Mutating a nanobody against a PASTA domain-containing protein

The target is a PASTA domain-containing protein from Sciscionella: MSHDDRVEVPDVTGLGAVEACGAVRAAGLSPRGPQHAPEPIDGTIIQQDPAPGVSVNIGNDVTLWSDNGRAAQEVLDPDLSTATAPMT

The starting nanobody, numbered sequentially along the chain like the target: QVQLQESGGGLVQPGGSLRLSCAASGDLSSATRVGWYRQAPGHQRELVAVKFSGGVEFYTESVKGRFTISRDNARKMVYLQMNSLKPEDTAVYYCNANIATEYYGRRIYTDYWGQGTQVTVSS

Predicted complex (target, then binder):
């Protein structure tokens, strides 16, 4: 039981805010914004605390910084950076 | 540099099943996450499923209970088992891996993408 109280913080940087918060909750953790703000709902996650892979207690907060959606489309759309057909 | 190659797509009737495979040319044990995305014509690419290095899985709401992501590090494979397929699952499916490396004490993330495999769910 006691070793099952620890979970690894997922690497959610680069995910959209909704997906990142969902993944944090799926890990048994609590997503939040900086300075005790509500969790981000828009944009792409650009930073997280604690770092990915850190072992924490179930229920621990994970602070997420979003780019506030201004560049989220470009960062989250792999077609613009990697998935565009290379033969064109 | 990691190359990803998807396979297992095809035409299937509603209610059917497919298993997508993604073969990596390099070691995936250092990936912070692996995942599957999909893109239908006229739509943005969307996350379908992701599996984090700690074992946590996340699924977009429309596929929960029907799709299962898995990985086999020894064989350098990522899989997506798709059950109870629906016409709205029709899309090109892309394998993705994100690898975090340290460069002079800084964390650098690199996304690797496959070229995609078509899944068509139609009568």
């Amino acid at each position: 039981m006691s070793h099952d109280d620890r979970v690894e913080v997922p690497d959610v940087t680069g995910l959209g805010a909704v997906e990142a918060c969902g993944a944090v909750r799926a890990a048994g953790l609590s997503p939040r914004g900086p300075q005790h703000a509500p969790e981000p709902i828009d944009g792409t996650i650009i930073q997280q605390d604690p770092a990915p892979g850190v072992s924490v207690n179930i229920g621990n907060d994970v602070t997420l910084w979003s780019d506030n959606g201004r560049a989220a489309q470009e960062v989250l759309d792999p077609d613009l950076s990697t998935a565009t057909a290379p033969m064109t | 540099q990691v190359q990803l190659q998807e396979s297992g797509g095809g035409l299937v009737q509603p209610g059917g099943s497919l298993r997508l495979s993604c073969a990596a040319s390099g070691d995936l044990s250092s990936a912070t996450r692996v995942g599957w995305y999909r893109q239908a014509p006229g739509h943005q690419r969307e996350l379908v499923a992701v599996k984090f290095s700690g074992g946590v899985e996340f699924y977009t709401e429309s596929v929960k209970g029907r799709f299962t992501i898995s990985r086999d590090n020894a064989r350098k494979m990522v899989y997506l088992q798709m059950n109870s397929l629906k016409p709205e699952d029709t899309a090109v499916y892309y394998c993705n891996a994100n690898i975090a490396t340290e460069y002079y004490g800084r964390r650098i993330y690199t996304d690797y993408w496959g070229q995609g495999t078509q899944v068509t769910v139609s009568s």

Nothing here rests on measurement, as every structure and every effect on binding is a computed prediction.

1. The first candidate is N98D, in CDR3, where the binder's Asn98 just grazes target Asp11. Per the model, this probably lowers affinity sharply relative to the starting design, which remains our reference. No reliable binding mode emerges, but the likely trouble is electrostatic: the mutation sets one carboxylate beside another.

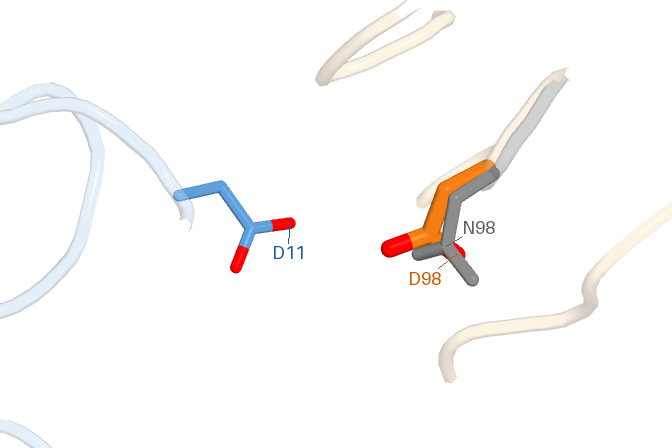
N98D near target Asp11, overlaid on the earlier pose, with the old side chain gray, the new one orange and target residues blue. The close-ups each come from a single predicted structure, whose polar contacts are dashed; the text counts only contacts that most of the models share.

2. Next come R33M, V56A and R107N together. In CDR1, Arg33 forms a salt bridge with target Asp11, hydrogen bonds to the backbone of Asp11 and Thr13, and lies against Leu15. Val56 in CDR2 rests on target Ala26 and Ala27, while Arg107 in CDR3 has no lasting partner. In simulations, this variant binds far less favorably than the reference and cannot be placed with confidence. Methionine cannot replace arginine's polar bonds, making it a natural suspect, though the mutations are not separated.

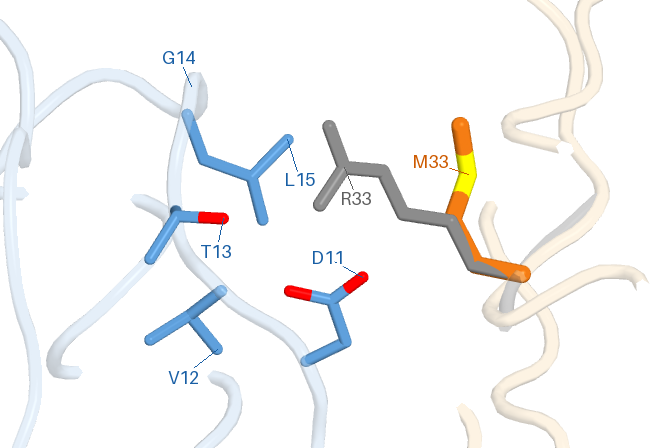
R33M superimposed on the earlier pose, beside target Asp11 through Leu15.

3. F52W enlarges a CDR2 ring that nestles among target Pro10, Asp11, Val12, Leu15 and Ala23. The mutation is predicted to compromise affinity severely, and the docking becomes uncertain. I would infer that this largely nonpolar hollow fits a phenyl ring closely and accommodates an indole poorly.

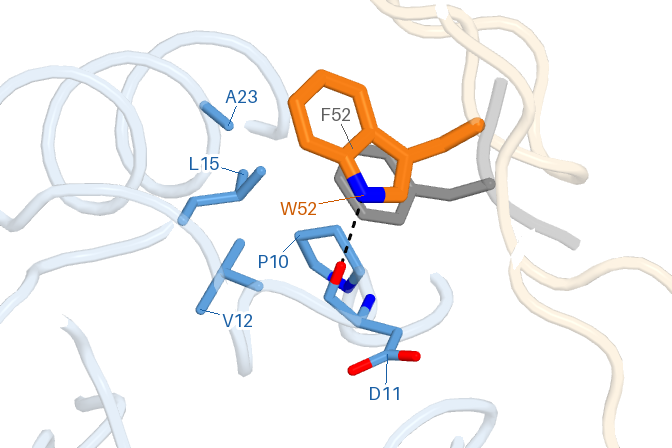
F52W among target Pro10, Asp11, Val12, Leu15 and Ala23.

4. This candidate combines S53D, E57D and Y109R. In CDR2, Ser53 hydrogen bonds to target Glu8 and Glu57 brushes Ala26; in CDR3, Tyr109 lightly touches target Asp11 and Pro52. Predicted binding is much worse than that of the reference, with no dependable pose. An aspartate facing target Glu8 could well be repelled, but the other mutations may contribute.

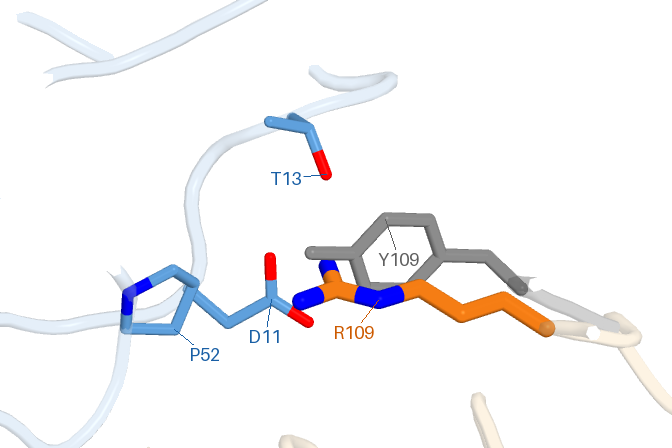
Y109R on the earlier pose, with target Asp11, Thr13 and Pro52.

5. R107I replaces the CDR3 arginine that makes no steady contact with the target. Per the model, it probably lowers affinity a great deal, leaving the binding mode unresolved. The contacts do not explain this. A change in loop conformation, or the loss of positive charge near an acidic target, is conceivable.

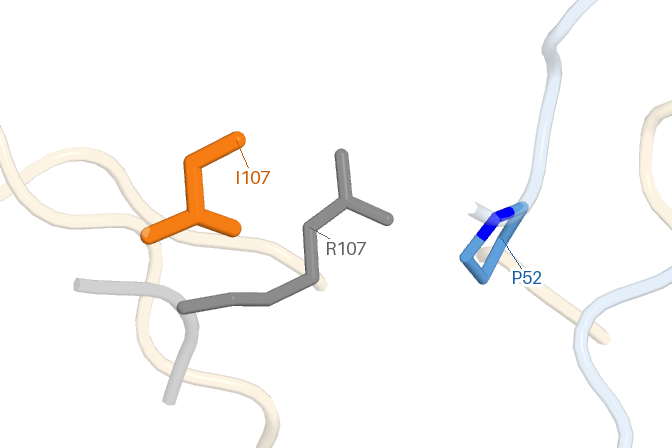
R107I overlaid on the earlier pose, near target Pro52.

6. V56D puts a charge where the binder's valine meets Ala26 and Ala27 on the target helix. The simulated variant binds far less favorably than the reference, and no convincing complex forms. Alanine methyl groups presumably offer a carboxylate nothing in return for the water it must shed.

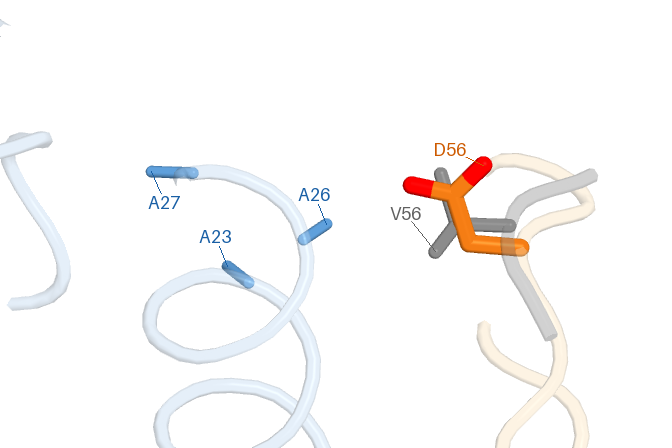
V56D beside target Ala23, Ala26 and Ala27.

7. V56T swaps a methyl for a hydroxyl in the same valine, facing target Ala26 and Ala27. The mutation boosts predicted affinity, and this candidate becomes the reference. The pose shifts, with Thr56 still against both alanines. Threonine keeps valine's branched shape without aspartate's charge, which may be why it fits, although the contacts do not account for the gain.

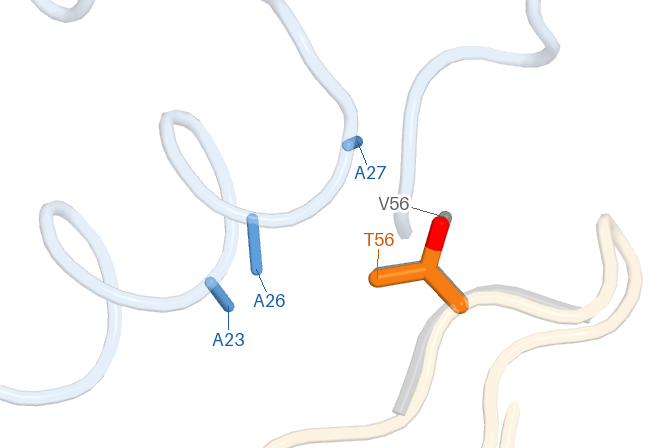
V56T with target Ala23, Ala26 and Ala27.

8. F58Y adds a hydroxyl to the CDR2 ring lying along target Glu19, Gly22 and Ala23. Modelled binding is on par with that of the reference, which keeps Phe58. The tyrosine covers the same residues, so the ring seems to do the work, lying where glycine leaves the helix surface open.

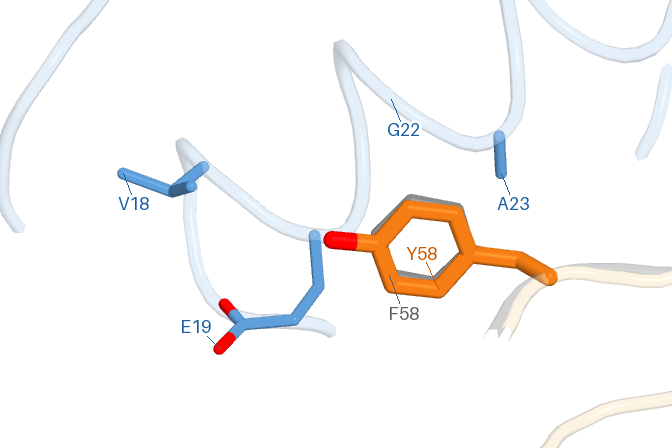
F58Y by target Val18, Glu19, Gly22 and Ala23, with the old binder laid onto the new pose.

9. R106E reverses the charge of a CDR3 residue with no persistent target contact. Per the model, it probably leaves affinity about where it was, and it is not carried forward. The glutamate finds no partner either. Unlike its neighbor Arg107, this position appears tolerant.

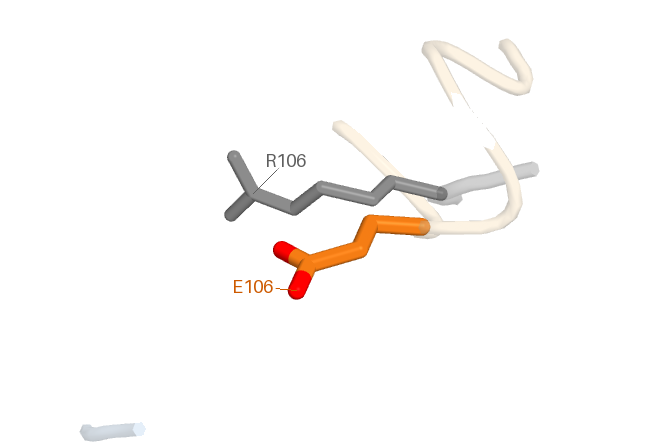
R106E, with the old binder laid onto the new pose and no target residue close enough to draw.

10. Here T56V, F58Y and N98R come together. Thr56 sits on target Ala26 and Ala27, Phe58 covers Glu19, Gly22 and Ala23, and Asn98 only skims Asp11. In simulations, the variant binds far more favorably and becomes the reference, with all three mutations retained. Val56 and Tyr58 keep their predecessors' partners, whereas Arg98 reaches across target Asp11 and Thr13, forming a salt bridge with the former and a hydrogen bond with the latter. Arg98 is not tested alone, but it is the likeliest source of the gain: F58Y alone was neutral, T56V undoes an earlier improvement, and the opposite charge at 98 fared badly.

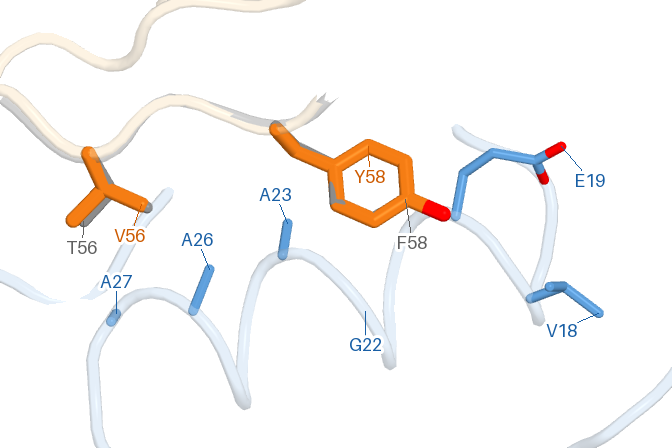
F58Y and T56V along target Glu19, Gly22, Ala23, Ala26 and Ala27, with the old binder laid onto the new pose.

11. Y58W enlarges the binder's ring over target Glu19, Gly22 and Ala23. The mutation is predicted to spare affinity without improving it, so Tyr58 stays. The pose shifts, and tryptophan meets the same residues. This site is probably more open than the hollow around the binder's Phe52.

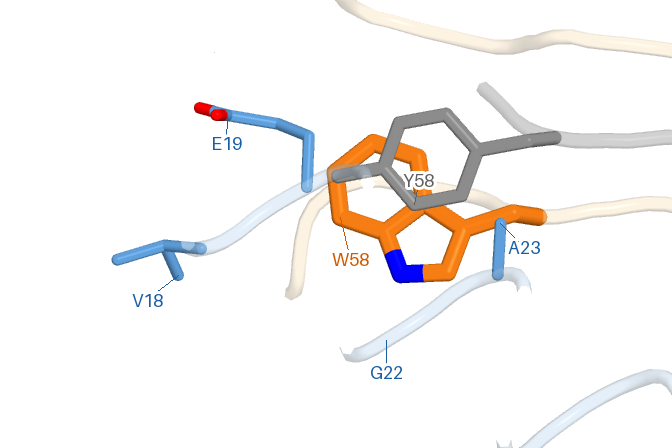
Y58W with target Val18, Glu19, Gly22 and Ala23.

12. The next candidate carries T32S, Y58H and R98F. Thr32 in CDR1 touches and hydrogen bonds to target Asp11, Tyr58 lies on the helix, and Arg98 engages Asp11 and Thr13. Computed binding is much worse than that of the reference, and the pose is uncertain. Phenylalanine cannot make the salt bridge, a plausible cause, though trimming Thr32 or putting a smaller, more polar ring at 58 may also matter.

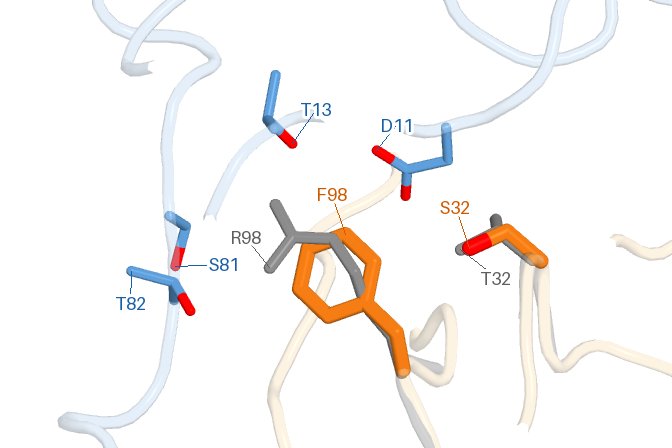
R98F and T32S on the earlier pose, near target Asp11, Thr13, Ser81 and Thr82.

13. F52M, V56A and R98S alter the binder's ring in the hollow by target Val12, its valine against Ala26 and Ala27, and its CDR3 arginine at Asp11. Per the model, they probably lower affinity drastically, and no trustworthy pose remains. Nonpolar packing and a salt bridge are likely sacrificed at once, so I cannot apportion the loss.

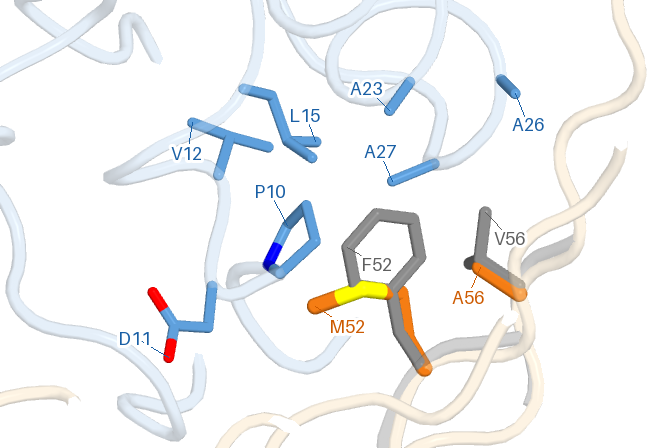
F52M and V56A on the earlier pose, with target Pro10, Val12, Leu15, Ala23, Ala26 and Ala27.

14. S30G removes a CDR1 side chain that has no regular contact with the target. The simulated variant binds about as favorably as the reference, which is unchanged. Gly30 makes no steady contact either, and Arg98 no longer lies closely against target Thr13, apparently at little cost.

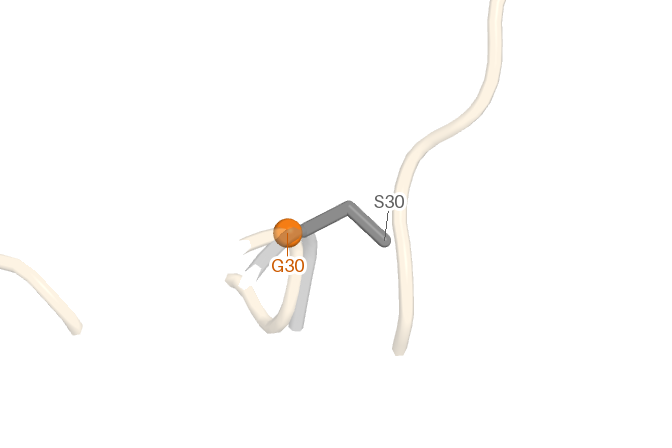
S30G, with no target residue near enough to be shown.

15. Now we have E57T, Y58F and D111N. Glu57 grazes target Ala26, Tyr58 covers Glu19, Gly22 and Ala23, and Asp111 in CDR3 leans on Ala83. Together the mutations are predicted to leave affinity roughly intact, and none is adopted. Thr57 and Phe58 keep the old contacts, Asn111 loses hold of target Ala83, and Arg98 gives up both its packing and its hydrogen bond with Thr13. This suggests that the salt bridge to target Asp11 is the main contribution of Arg98.

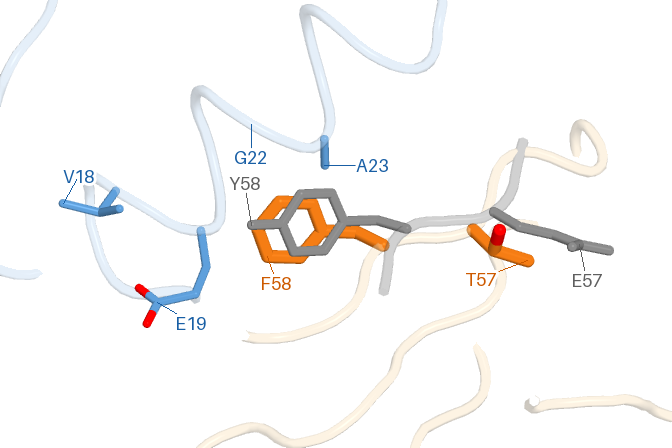
Y58F and E57T, with target Val18, Glu19, Gly22 and Ala23.

16. F52Y adds a hydroxyl to the binder's ring among target Pro10, Asp11, Val12, Leu15 and Ala23. Predicted binding is far worse than that of the reference. Tyr52 loses target Leu15 while keeping its other neighbors. As with tryptophan, the hollow seems intolerant of extra bulk and polarity, although the same hydroxyl is harmless at position 58.

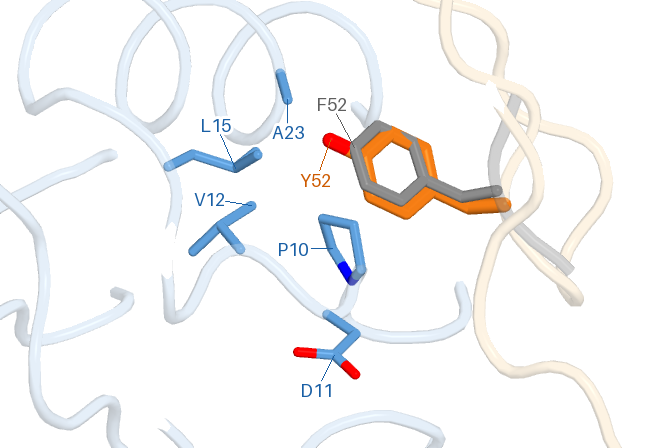
F52Y among target Pro10, Asp11, Val12, Leu15 and Ala23.

17. This candidate joins F52Y with Y109W and D111Y. Phe52 occupies the hollow, and in the current reference Tyr109 rests on target Pro52 and Asp111 on Ala83. Per the model, the combination probably lowers affinity steeply, with no well-defined pose. F52Y alone may be enough to explain that; the larger CDR3 rings do not rescue it, and their own effects are unknown.

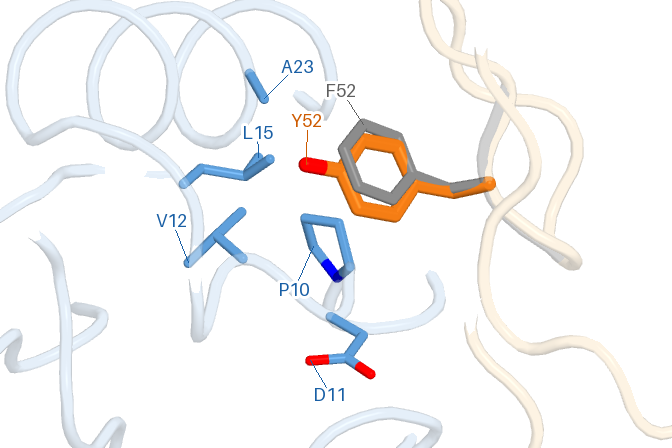
F52Y overlaid on the earlier pose, with target Pro10, Asp11, Val12, Leu15 and Ala23.

18. R33D comes with I108M and Y109F. Arg33 bonds to target Asp11 and the Thr13 backbone, Ile108 in CDR3 has no stable partner, and Tyr109 contacts target Pro52. In simulations, the variant binds much less favorably than the reference and cannot be docked reliably. The CDR3 changes are conservative, so I suspect the charge reversal facing target Asp11, though it is not isolated.

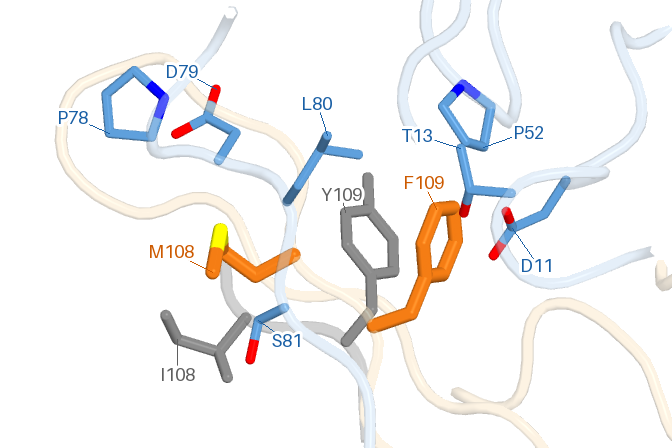
Y109F and I108M on the earlier pose, near target Asp11, Thr13, Pro52 and Pro78 through Ser81.

19. R33L puts a nonpolar side chain in place of the arginine that bonds to target Asp11 and Thr13 and lies against Leu15. The mutation is predicted to compromise affinity heavily. Leu33 only brushes target Asp11 and Leu15, and the pose shifts. The binder's Arg107 now forms a salt bridge with Asp11, and Tyr109 touches and hydrogen bonds to it, but Thr32 loses its hydrogen bond there, and Ser53 and the Gly54 backbone lose theirs to target Glu8. Arg33 thus appears to hold both CDR1 and CDR2 in register, and the substitute contacts do not compensate.

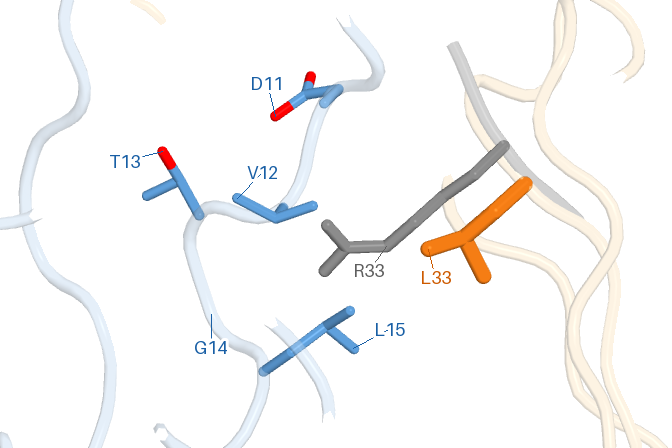
R33L beside target Asp11 through Leu15.

The best design overall is candidate 10, which differs from the start by F58Y and N98R and is predicted to bind far better, with a confidently modelled interface: QVQLQESGGGLVQPGGSLRLSCAASGDLSSATRVGWYRQAPGHQRELVAVKFSGGVEYYTESVKGRFTISRDNARKMVYLQMNSLKPEDTAVYYCNARIATEYYGRRIYTDYWGQGTQVTVSS

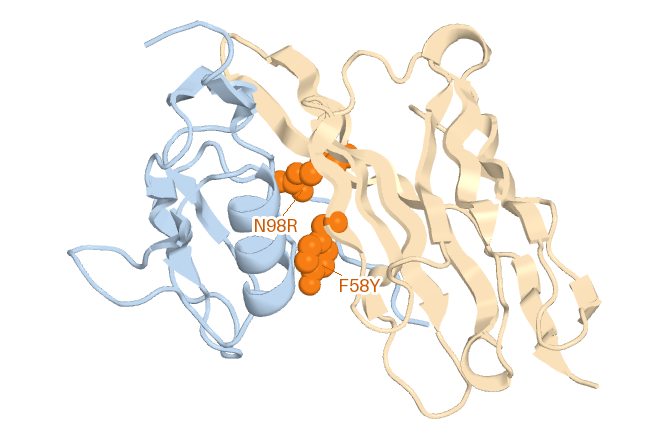
The final complex, with the target pale blue, the binder pale orange and the side chains that differ from the start as orange spheres.

The predictions favor a binder that surrounds target Asp11 with positive charge and hydrogen bond donors, supplied by Arg33, Arg98 and Thr32. They favor phenylalanine at binder position 52, in the hollow formed by target Pro10, Val12, Leu15 and Ala23. Along the target helix, position 56 suits a small, branched, uncharged residue, valine or threonine, while 58 accepts phenylalanine, tyrosine or tryptophan. Ser53 and the Gly54 backbone hold target Glu8. The binder's remaining contacts are less well probed: Leu47 with target Glu19, Tyr109 with Pro52, Asp111 with Ala83, and Trp113 with Ala85 and Pro86.

The models argue against replacing the binder's Arg33, putting aspartate at 56 or 98, or enlarging the ring at 52, and more tentatively against an acid at 53. Binder positions 30 and 106 tolerate the changes tried, but Arg107 is best kept, since a residue without a steady contact can still matter to predicted binding.